A histidine set between two prolines marks the site on this target, an anti-sigma factor from Oceanospirillaceae. The binder is a 65-residue minibinder. All structures and outcomes here come from a model, and none has been measured.

Target sequence: MLINADLAEPAIVRSDHYEWSPSPQKGVERMMLDRIGEEKARATTIVRYQEGSSFPLHPHPGGEEIFVLDGTFCDETGSFPKGTYIRNPPNSVHSPFCPDGATIFVKLRQMHDTENHFLRVDTLDPDNWVNHQNGRNECLLHQDEHEFVSLQILRPQSIFNAPVGALVEWLIIKGEVFFSGEVHAAGSWIRLPKGSLKQLMTKDQGSCFYQKVVKA

Starting binder: DEEILKKIFKKLKMDEEEIKAFEGYLIQDVDDSPDQEFTEEELKELAEEALEIYKQYKKKKKKKK

Backbone model:
């Protein structure tokens, strides 16, 4: 199943246009954002877990990135509340559970096969943030030669530009942004191809958003 | 398809833990949609991949103990 599968085209999913699909796993719902490929597809999904969900041990051959949007996501390595960013490298194996439920932003099969480190970043820790001259705050989540992943906080009445030469992905976490003359509230997802103009604006409210910049 | 999967599990001589890991892989990583059908050969290839990863995981866990 292909969803927003042309990386050369803009893809937008607005939070008020979500279409939740049940998972074969009881108590799990998915909002699929993109899916590219066949049975071993790269996928970007919002996943909602009911309270008390648990899952058998399973592998992720292409790795797994997670950002916890709500609740608490747990596995053998710890308990990860709202605001935790997680990277599980290719060929990692885990048995997750969500005692109080959780909503996560998850990306599958999008890591380079040379990545071999587990990463956990607490984005609620102010020591993980830097303040830029224009009042923008930034939390580095991950950086390598292929990508730069961060959270961004913009003050009201701000303009933010991402590199034209890169593929860029945004998930609005808090507040709202304006893109191409339209408002995008929290939960809205935007992926923009190389060579496109990448400008966000804030007006009366600031915003927090996830940004992935794919360099190569 | 339960009948195809049972055939694969028997052919690959998978134990109970290995079967659970593969079933978890299908649901949590492959995103096996009810409307999407895999061939028997595709399912076998996915099972072989999951089994190899799970065997390496068990080796690492044994060394930690």
């Amino acid at each position: 199943m292909l969803i927003n599968a042309d990386l050369a085209e803009p893809a937008i999913v607005r939070s008020d246009h979500y279409e939740w699909s049940p998972s074969p796993q009881k108590g799990v719902e998915r909002m699929m954002l993109d899916r590219i490929g066949e049975e071993k597809a790269r996928a970007t999904t919002i996943v909602r877990y009911q309270e008390g969900s648990s899952f058998p041990l399973h592998p992720h051959p292409g790795g797994e990135e997670i950002f916890v949007l709500d609740g608490t996501f747990c596995d053998e390595t710890g308990s990860f509340p709202k605001g935790t960013y997680i990277r599980n490298p290719p060929n990692s194996v885990h048995s997750p559970f969500c005692p109080d439920g959780a909503t996560i932003f998850v990306k599958l099969r999008q890591m380079h096969d040379t990545e071999n480190h587990f990463l956990r970043v607490d984005t609620l820790d102010p020591d993980n943030w830097v303040n830029h001259q224009n009042g923008r705050n930034e939390c580095l989540l991950h950086q390598d030669e292929h990508e730069f992943v961060s959270l961004q906080i913009l003050r009201p009445q701000s303009i933010f530009n991402a590199p034209v030469g890169a593929l860029v992905e945004w998930l609005i976490i808090k507040g709202e942004v304006f893109f191409s003359g339209e408002v995008h509230a929290a939960g809205s997802w935007i992926r923009l191809p190389k060579g496109s103009l990448k400008q966000l604006m804030t007006k009366d409210q600031g915003s927090c958003f996830y940004q992935k910049v794919v360099k190569a | 398809d339960e009948e195809i999967l049972k055939k694969i599990f028997k052919k690959l001589k998978m134990d109970e833990e290995e079967i659970k890991a593969f079933e978890g892989y299908l649901i949590q990583d492959v995103d096996d949609s009810p409307d999407q059908e895999f061939t028997e050969e595709e399912l076998k290839e996915l099972a072989e991949e999951a089994l190899e990863i799970y065997k390496q995981y068990k080796k690492k866990k044994k060394k930690k103990k």

Each step makes one or more swaps in the incumbent, the best design so far, and is judged against it.

## Step 1: Tyr54

Binder Tyr54, in helix 3, rests against target Leu57. What happens with Tyr54 to Lys?

Prediction: Computed binding drops sharply, and the model finds no convincing placement for the binder. A flexible, charged lysine probably cannot replace the ring's packing, whether against the target or within the binder. Tyr54 stays.

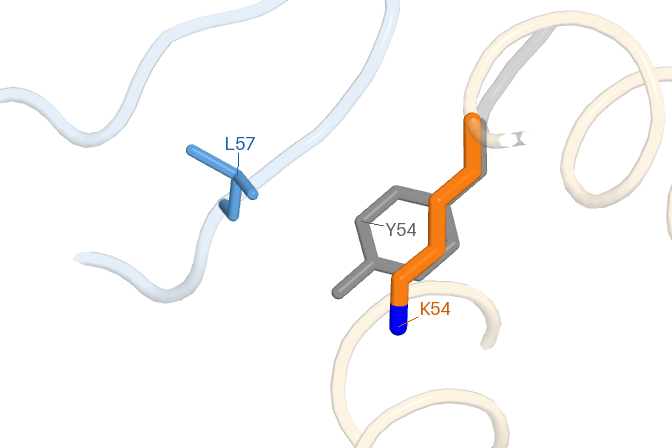
Tyr54 to Lys near target Leu57, with the variant laid onto the earlier pose; close-ups show the old side chain in gray, the new in orange and target residues in blue. Only one of the repeated predictions is pictured each time, with dashes for its possible hydrogen bonds; the text follows the consensus of the predictions, so the two can differ.

## Step 2: Gly24

In helix 2, binder Gly24 only grazes target His58. What does Gly24 to Ala do?

Prediction: The modelled interaction gets stronger. Ala24 packs against target Pro56 and His58, and binder Ile27 reaches target Pro24. The methyl likely fills a small gap and steadies the helix. This design becomes the incumbent.

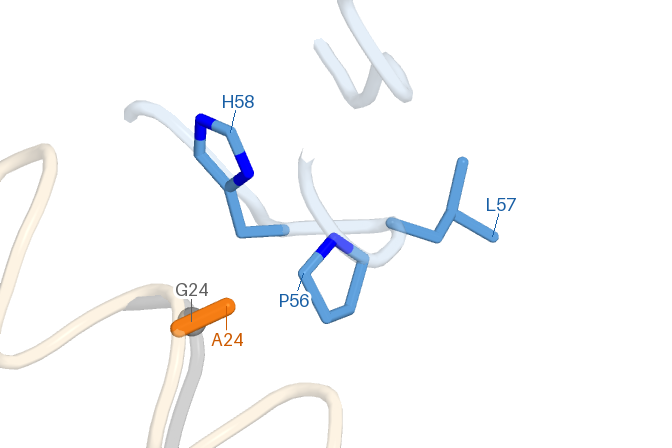
Gly24 to Ala, with target Pro56, Leu57 and His58.

## Step 3: Gln28

Binder Gln28, also in helix 2, lies against target Phe55 and His58. How does Gln28 to His fare?

Prediction: The swap is predicted to be harmless, with no real gain. Histidine keeps both contacts and adds target Gln25, suggesting that either polar side chain fits. The incumbent keeps Gln28.

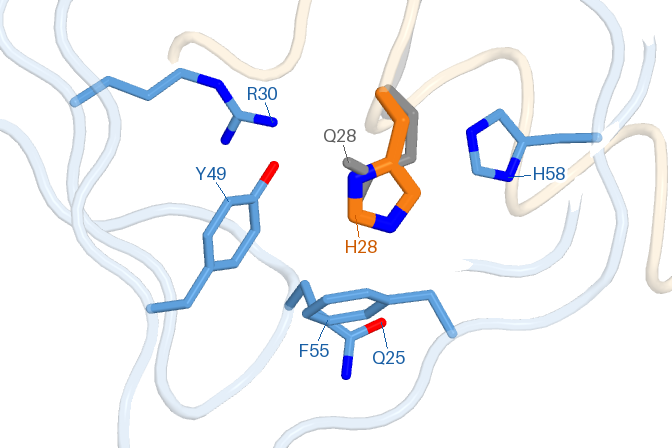
Gln28 to His, with target Gln25, Phe55 and His58 among the residues drawn.

## Step 4: Tyr25

From helix 2, binder Tyr25 covers target Pro59 and Pro61 and hydrogen-bonds to target Arg109. What follows from Tyr25 to Gln?

Prediction: Expected affinity falls steeply, and no reliable pose emerges. Glutamine can hydrogen-bond, but it lacks the aromatic face that probably suits the proline rings. Tyr25 stays.

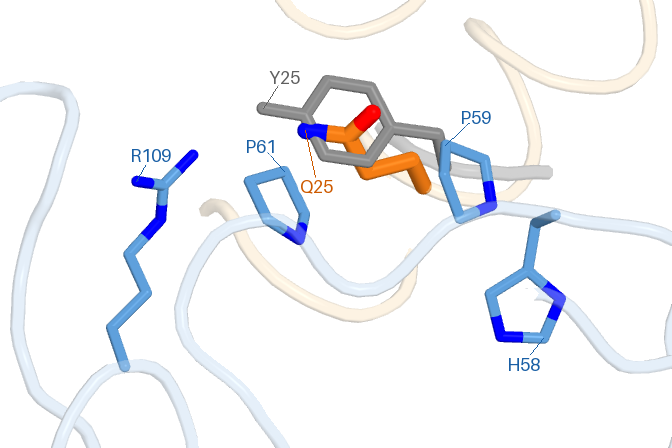
Tyr25 to Gln, with target His58, Pro59, Pro61 and Arg109.

## Step 5: Ile27

Binder Ile27, in helix 2, touches target Pro24 and makes a backbone hydrogen bond with target Arg30. What about Ile27 to Ala?

Prediction: This swap is predicted to be very harmful, leaving the binder's position uncertain. Alanine could make the same backbone bond, so lost hydrophobic bulk is the likelier cause. Ile27 is retained.

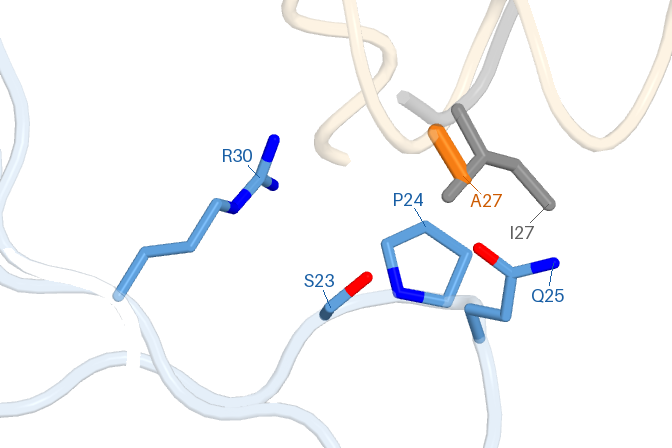
Ile27 to Ala, with target Ser23, Pro24, Gln25 and Arg30.

## Step 6: Gln28

Binder Gln28 still sits against target Phe55 and His58. What is the effect of Gln28 to Pro?

Prediction: The modelled interaction gets much weaker, with no trustworthy pose. Unlike glutamine and histidine, proline has no backbone NH and may distort helix 2. The swap is dropped.

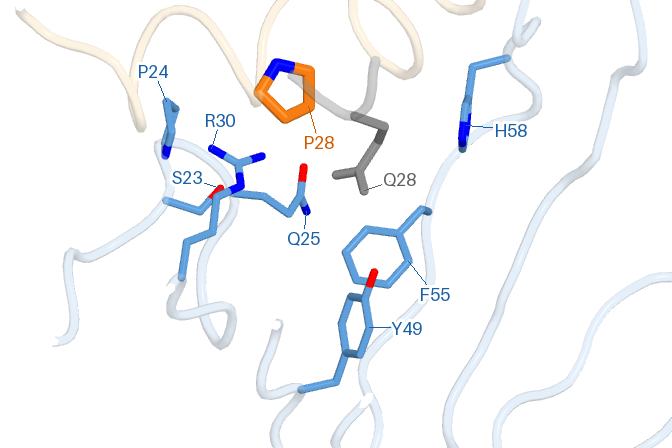
Gln28 to Pro near target Phe55 and His58, with the variant laid onto the earlier pose.

## Step 7: Asp31

In the loop after helix 2, binder Asp31 packs against target Arg30 and forms a salt bridge with it. How does Asp31 to Arg turn out?

Prediction: Computed binding goes down. The salt bridge gives way to a backbone hydrogen bond. Binder Ile27 gains target Gln25, but binder Asp29 loses its packing on target His60. A positive charge probably sits poorly near target Arg30 and Arg35, and Asp31 stays.

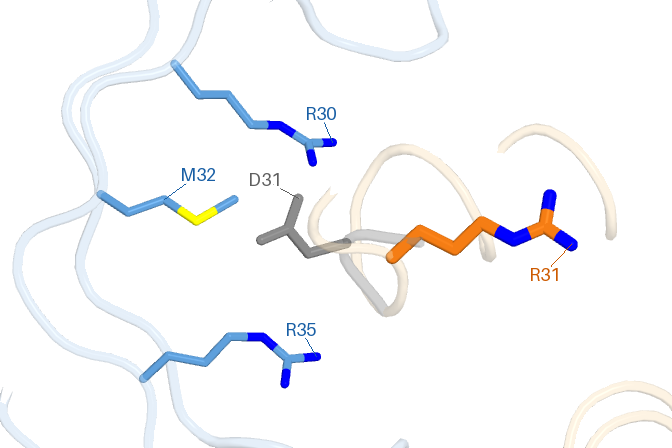
Asp31 to Arg, with target Arg30, Met32 and Arg35.

## Step 8: Tyr57

Binder Tyr57, in helix 3, leans on target Leu57 and Val93. What comes of Tyr57 to Met?

Prediction: The swap is expected to reduce affinity greatly, and the model cannot settle on a pose. Methionine is hydrophobic too, so the ring's breadth and rigidity may be what matters. Tyr57 is kept.

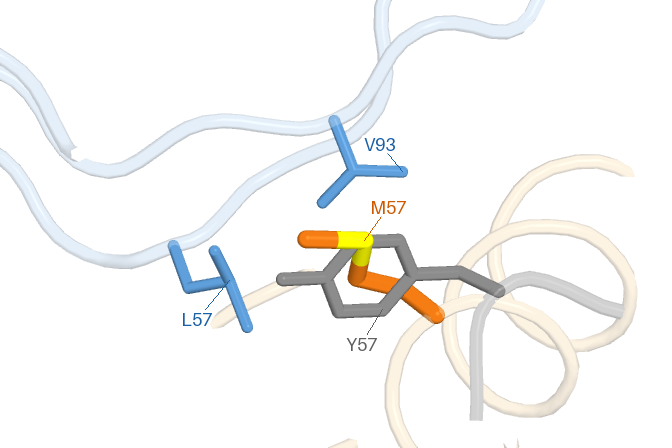
Tyr57 to Met, with target Leu57 and Val93.

## Step 9: Asp31

Binder Asp31 still pairs with target Arg30. What does Asp31 to Trp bring?

Prediction: The modelled interaction weakens. Trp31 holds target Arg30 only through a backbone bond. Binder Asp29 and Asp32 gain packing on target Leu108 and Arg35, respectively, but Asp29 loses its salt bridge to target Arg109. As with arginine, removing the acid is the likely cost. The incumbent stands.

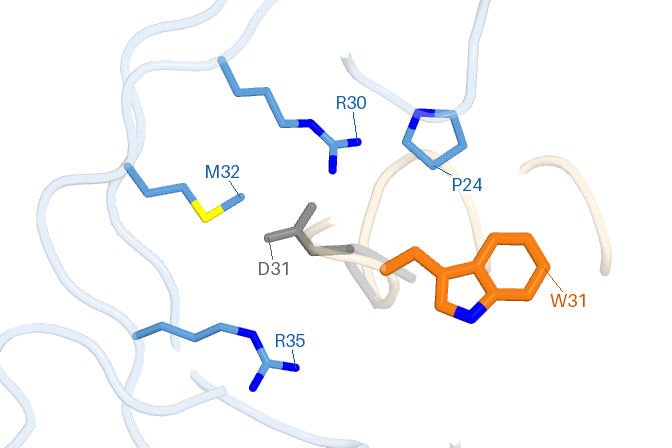
Asp31 to Trp, with target Pro24, Arg30, Met32 and Arg35.

## Step 10: Ala21

Binder Ala21, in helix 2, brushes target Leu57, His58 and Pro59. What happens with Ala21 to Phe?

Prediction: Computed binding goes up by a large margin. Phe21 packs against those residues and target Val93, apparently filling a hydrophobic space that alanine leaves open. Binder Ser33 gains target Met1, while binder Glu49 loses its salt bridge to target Arg109. Binder Tyr54 leaves target Leu57, hinting that this contact alone does not explain step 1. This is the new incumbent.

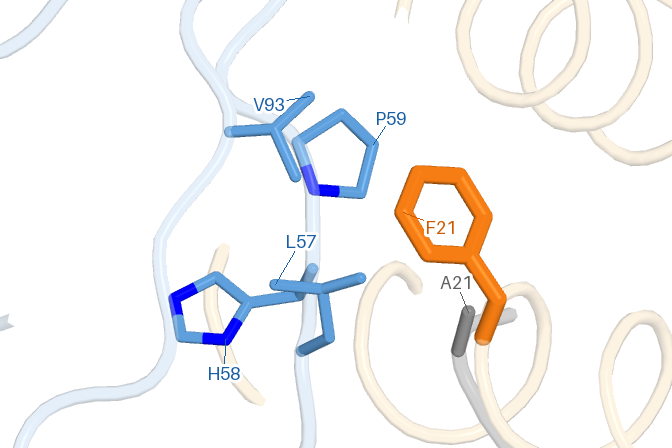
Ala21 to Phe, with target Leu57, His58, Pro59 and Val93.

## Step 11: Val30

At the end of helix 2, binder Val30 makes a backbone hydrogen bond with target Arg35. How does Val30 to Arg fare?

Prediction: The swap is predicted to be harmful. The arginine bonds to the backbone of target Glu38 and Glu39, and binder Glu49 regains target Arg109. However, the new charge lies near target Arg35 and Arg109, and binder Gln36 and Ser33 lose contacts. Repulsion may outweigh the gains in this setting. The incumbent keeps Val30.

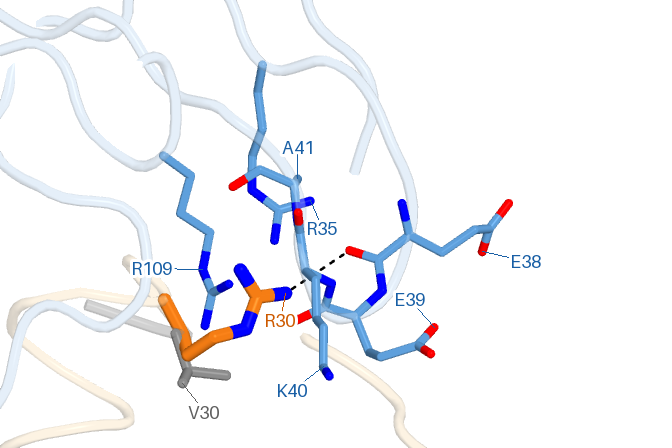
Val30 to Arg, with target Arg35, Glu38, Glu39 and Arg109 among the residues drawn.

## Step 12: Asp31

In this incumbent, binder Asp31 meets target Arg30 through a backbone hydrogen bond. What does Asp31 to Glu do?

Prediction: Computed binding hardly moves. Glu31 only skims target Arg30, Thr45 and their neighbors, and binder Gln36 loses its bond to target Arg35. Keeping the negative charge may explain why this swap is tolerated where arginine and tryptophan are not. The incumbent is unchanged.

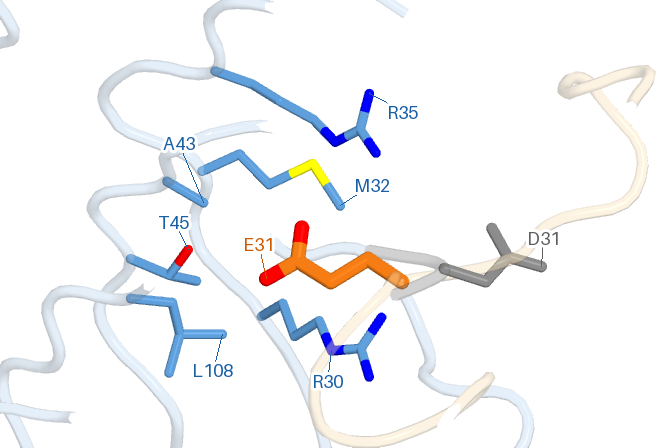
Asp31 to Glu, with target Arg30, Met32, Arg35, Ala43, Thr45 and Leu108.

## Step 13: Gln36, Phe38, Leu46 and Glu49

In the binder's loop, Gln36 hydrogen-bonds to target Met1 and Arg35, and Phe38 touches target Glu39. In helix 3, Leu46 packs against target Glu39 and Lys40, while Glu49 pairs with Lys40 and touches target Pro61. What follows from Gln36 to Ser, Phe38 to Met, Leu46 to Val and Glu49 to His together?

Prediction: Expected affinity goes down. Ser36 and Met38 make only faint contact, Val46 has no lasting partner, and His49 keeps Pro61 but loses the salt bridge. The grip around target Glu39 and Lys40 seems to loosen, though no single swap can be blamed. None is carried forward.

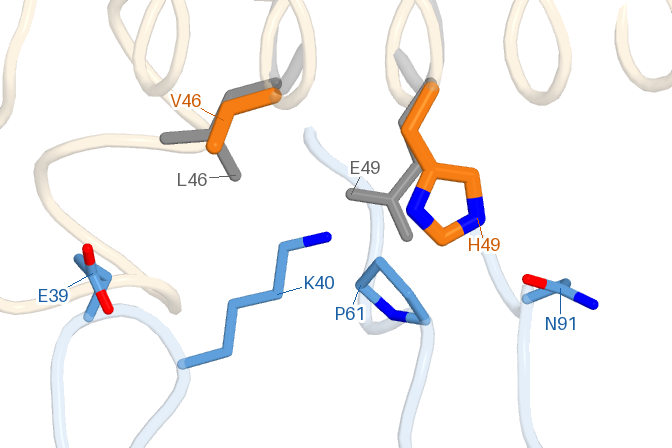
Glu49 to His and Leu46 to Val, with target Glu39, Lys40, Pro61 and Asn91.

## Step 14: Asp29

Binder Asp29, in helix 2, packs against and hydrogen-bonds to target His60, and forms a salt bridge with target Arg109. What about Asp29 to Ala?

Prediction: The modelled interaction becomes far weaker. Ala29 has no stable partner and the binder shifts, finding target Phe55 and Ser23 but losing bonds to target Arg35 and Lys40. The carboxylate probably anchors this end of the helix. Asp29 stays.

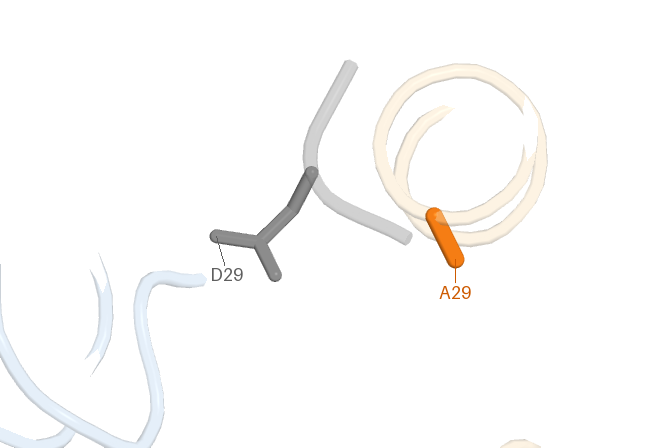
Asp29 to Ala, with the old binder laid onto the new pose and no target residue close enough to draw.

## Step 15: Tyr25, Asp29, Val30 and Ile53

Binder Tyr25 and Asp29 engage target Pro59, His60, Pro61 and Arg109, and binder Val30 bonds to target Arg35. From helix 3, binder Ile53 packs against target Pro59, Pro61 and Asn91. What comes of combining Tyr25 to Ser, Asp29 to His, Val30 to Tyr and Ile53 to Thr?

Prediction: Computed binding falls a long way. Ser25 keeps only Pro59, His29 turns to the backbone of target Glu39, Tyr30 makes no steady contact, and Thr53 hardly reaches the target. The loss fits steps 4 and 14, but cannot be divided among the swaps. The incumbent remains.

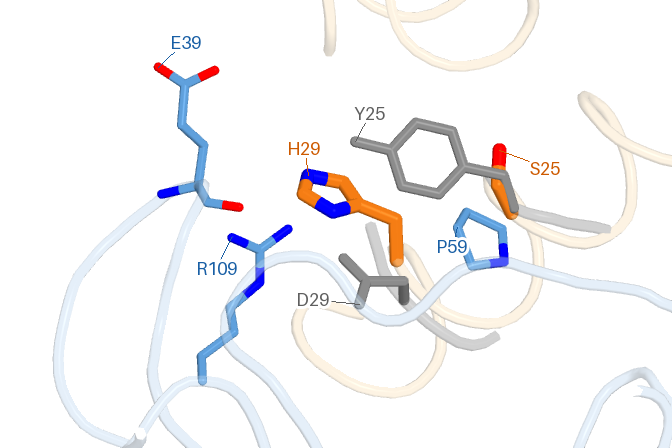
Asp29 to His and Tyr25 to Ser, with target Glu39, Pro59 and Arg109 and the old binder laid onto the new pose.

## Step 16: Val30, Asp31, Asp32 and Glu42

Binder Val30 and Asp31 make backbone bonds with target Arg35 and Arg30, respectively, and the loop's Asp32 grazes the target's strands. Binder Glu42, in helix 3, sits near the like charges of target Glu38 and Glu39. How do Val30 to Arg, Asp31 to Glu, Asp32 to Phe and Glu42 to Gln fare together?

Prediction: The set is expected to enhance affinity. Binder Glu31 forms a salt bridge with target Arg35 and a hydrogen bond with target Thr45. Binder Gln42 hydrogen-bonds to target Glu38 and Glu39, and Phe32 makes a backbone bond with target Arg30. The binder's Arg30 bonds to the backbone of target Glu39 and Ala41, though it remains near target Arg35 and Arg109. Binder Glu49 takes over the salt bridge to Arg109 from Asp29.

Charge relief at position 42 and Glu31's pairing may offset the arginine's cost. Neither Arg30 nor Glu31 helps the binder alone, and the other swaps are never tested singly, so the credit belongs to the set. It becomes the incumbent.

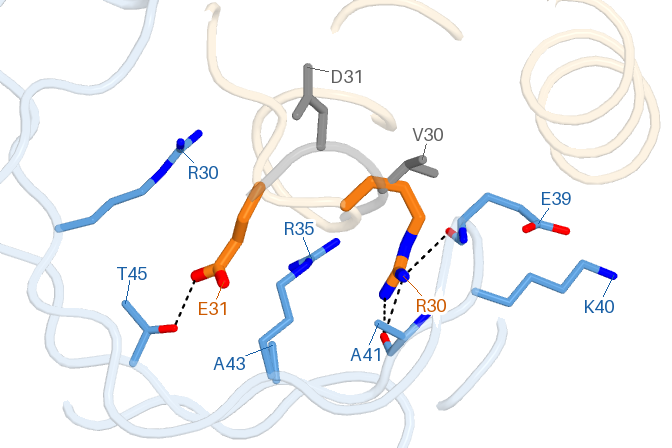
Val30 to Arg and Asp31 to Glu, with target Arg30, Arg35, Glu39, Ala41 and Thr45 among the residues drawn.

## What the target wants

The best design carries Ala21 to Phe, Gly24 to Ala, Val30 to Arg, Asp31 to Glu, Asp32 to Phe and Glu42 to Gln. Its predicted binding is far stronger than the starting design's, and its interface is modelled with confidence.

Final binder: DEEILKKIFKKLKMDEEEIKFFEAYLIQDREFSPDQEFTEEQLKELAEEALEIYKQYKKKKKKKK

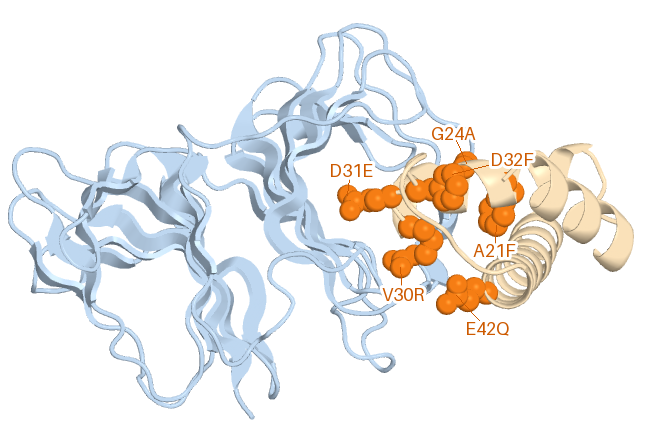
The final complex, with the target in pale blue, the binder in pale orange and side chains that differ from the start as orange spheres.

The predictions favor aromatic rings at binder positions 21, 25 and 57, covering target Leu57 through Pro61 and Val93. They also favor alanine over glycine at 24, hydrophobic bulk at 27 and tyrosine over lysine at 54. Position 28 accepts glutamine or histidine.

On the polar side, they favor binder Asp29 facing target His60 and an acid at binder position 31 near target Arg30 and Arg35. A neutral Gln42 beside target Glu38 and Glu39 looks suitable, though it is tested only in combination.

The predictions argue against proline at binder position 28, replacing the tyrosines with flexible side chains, trimming Ile27 or Asp29, and placing arginine at 30 or 31 as a lone swap.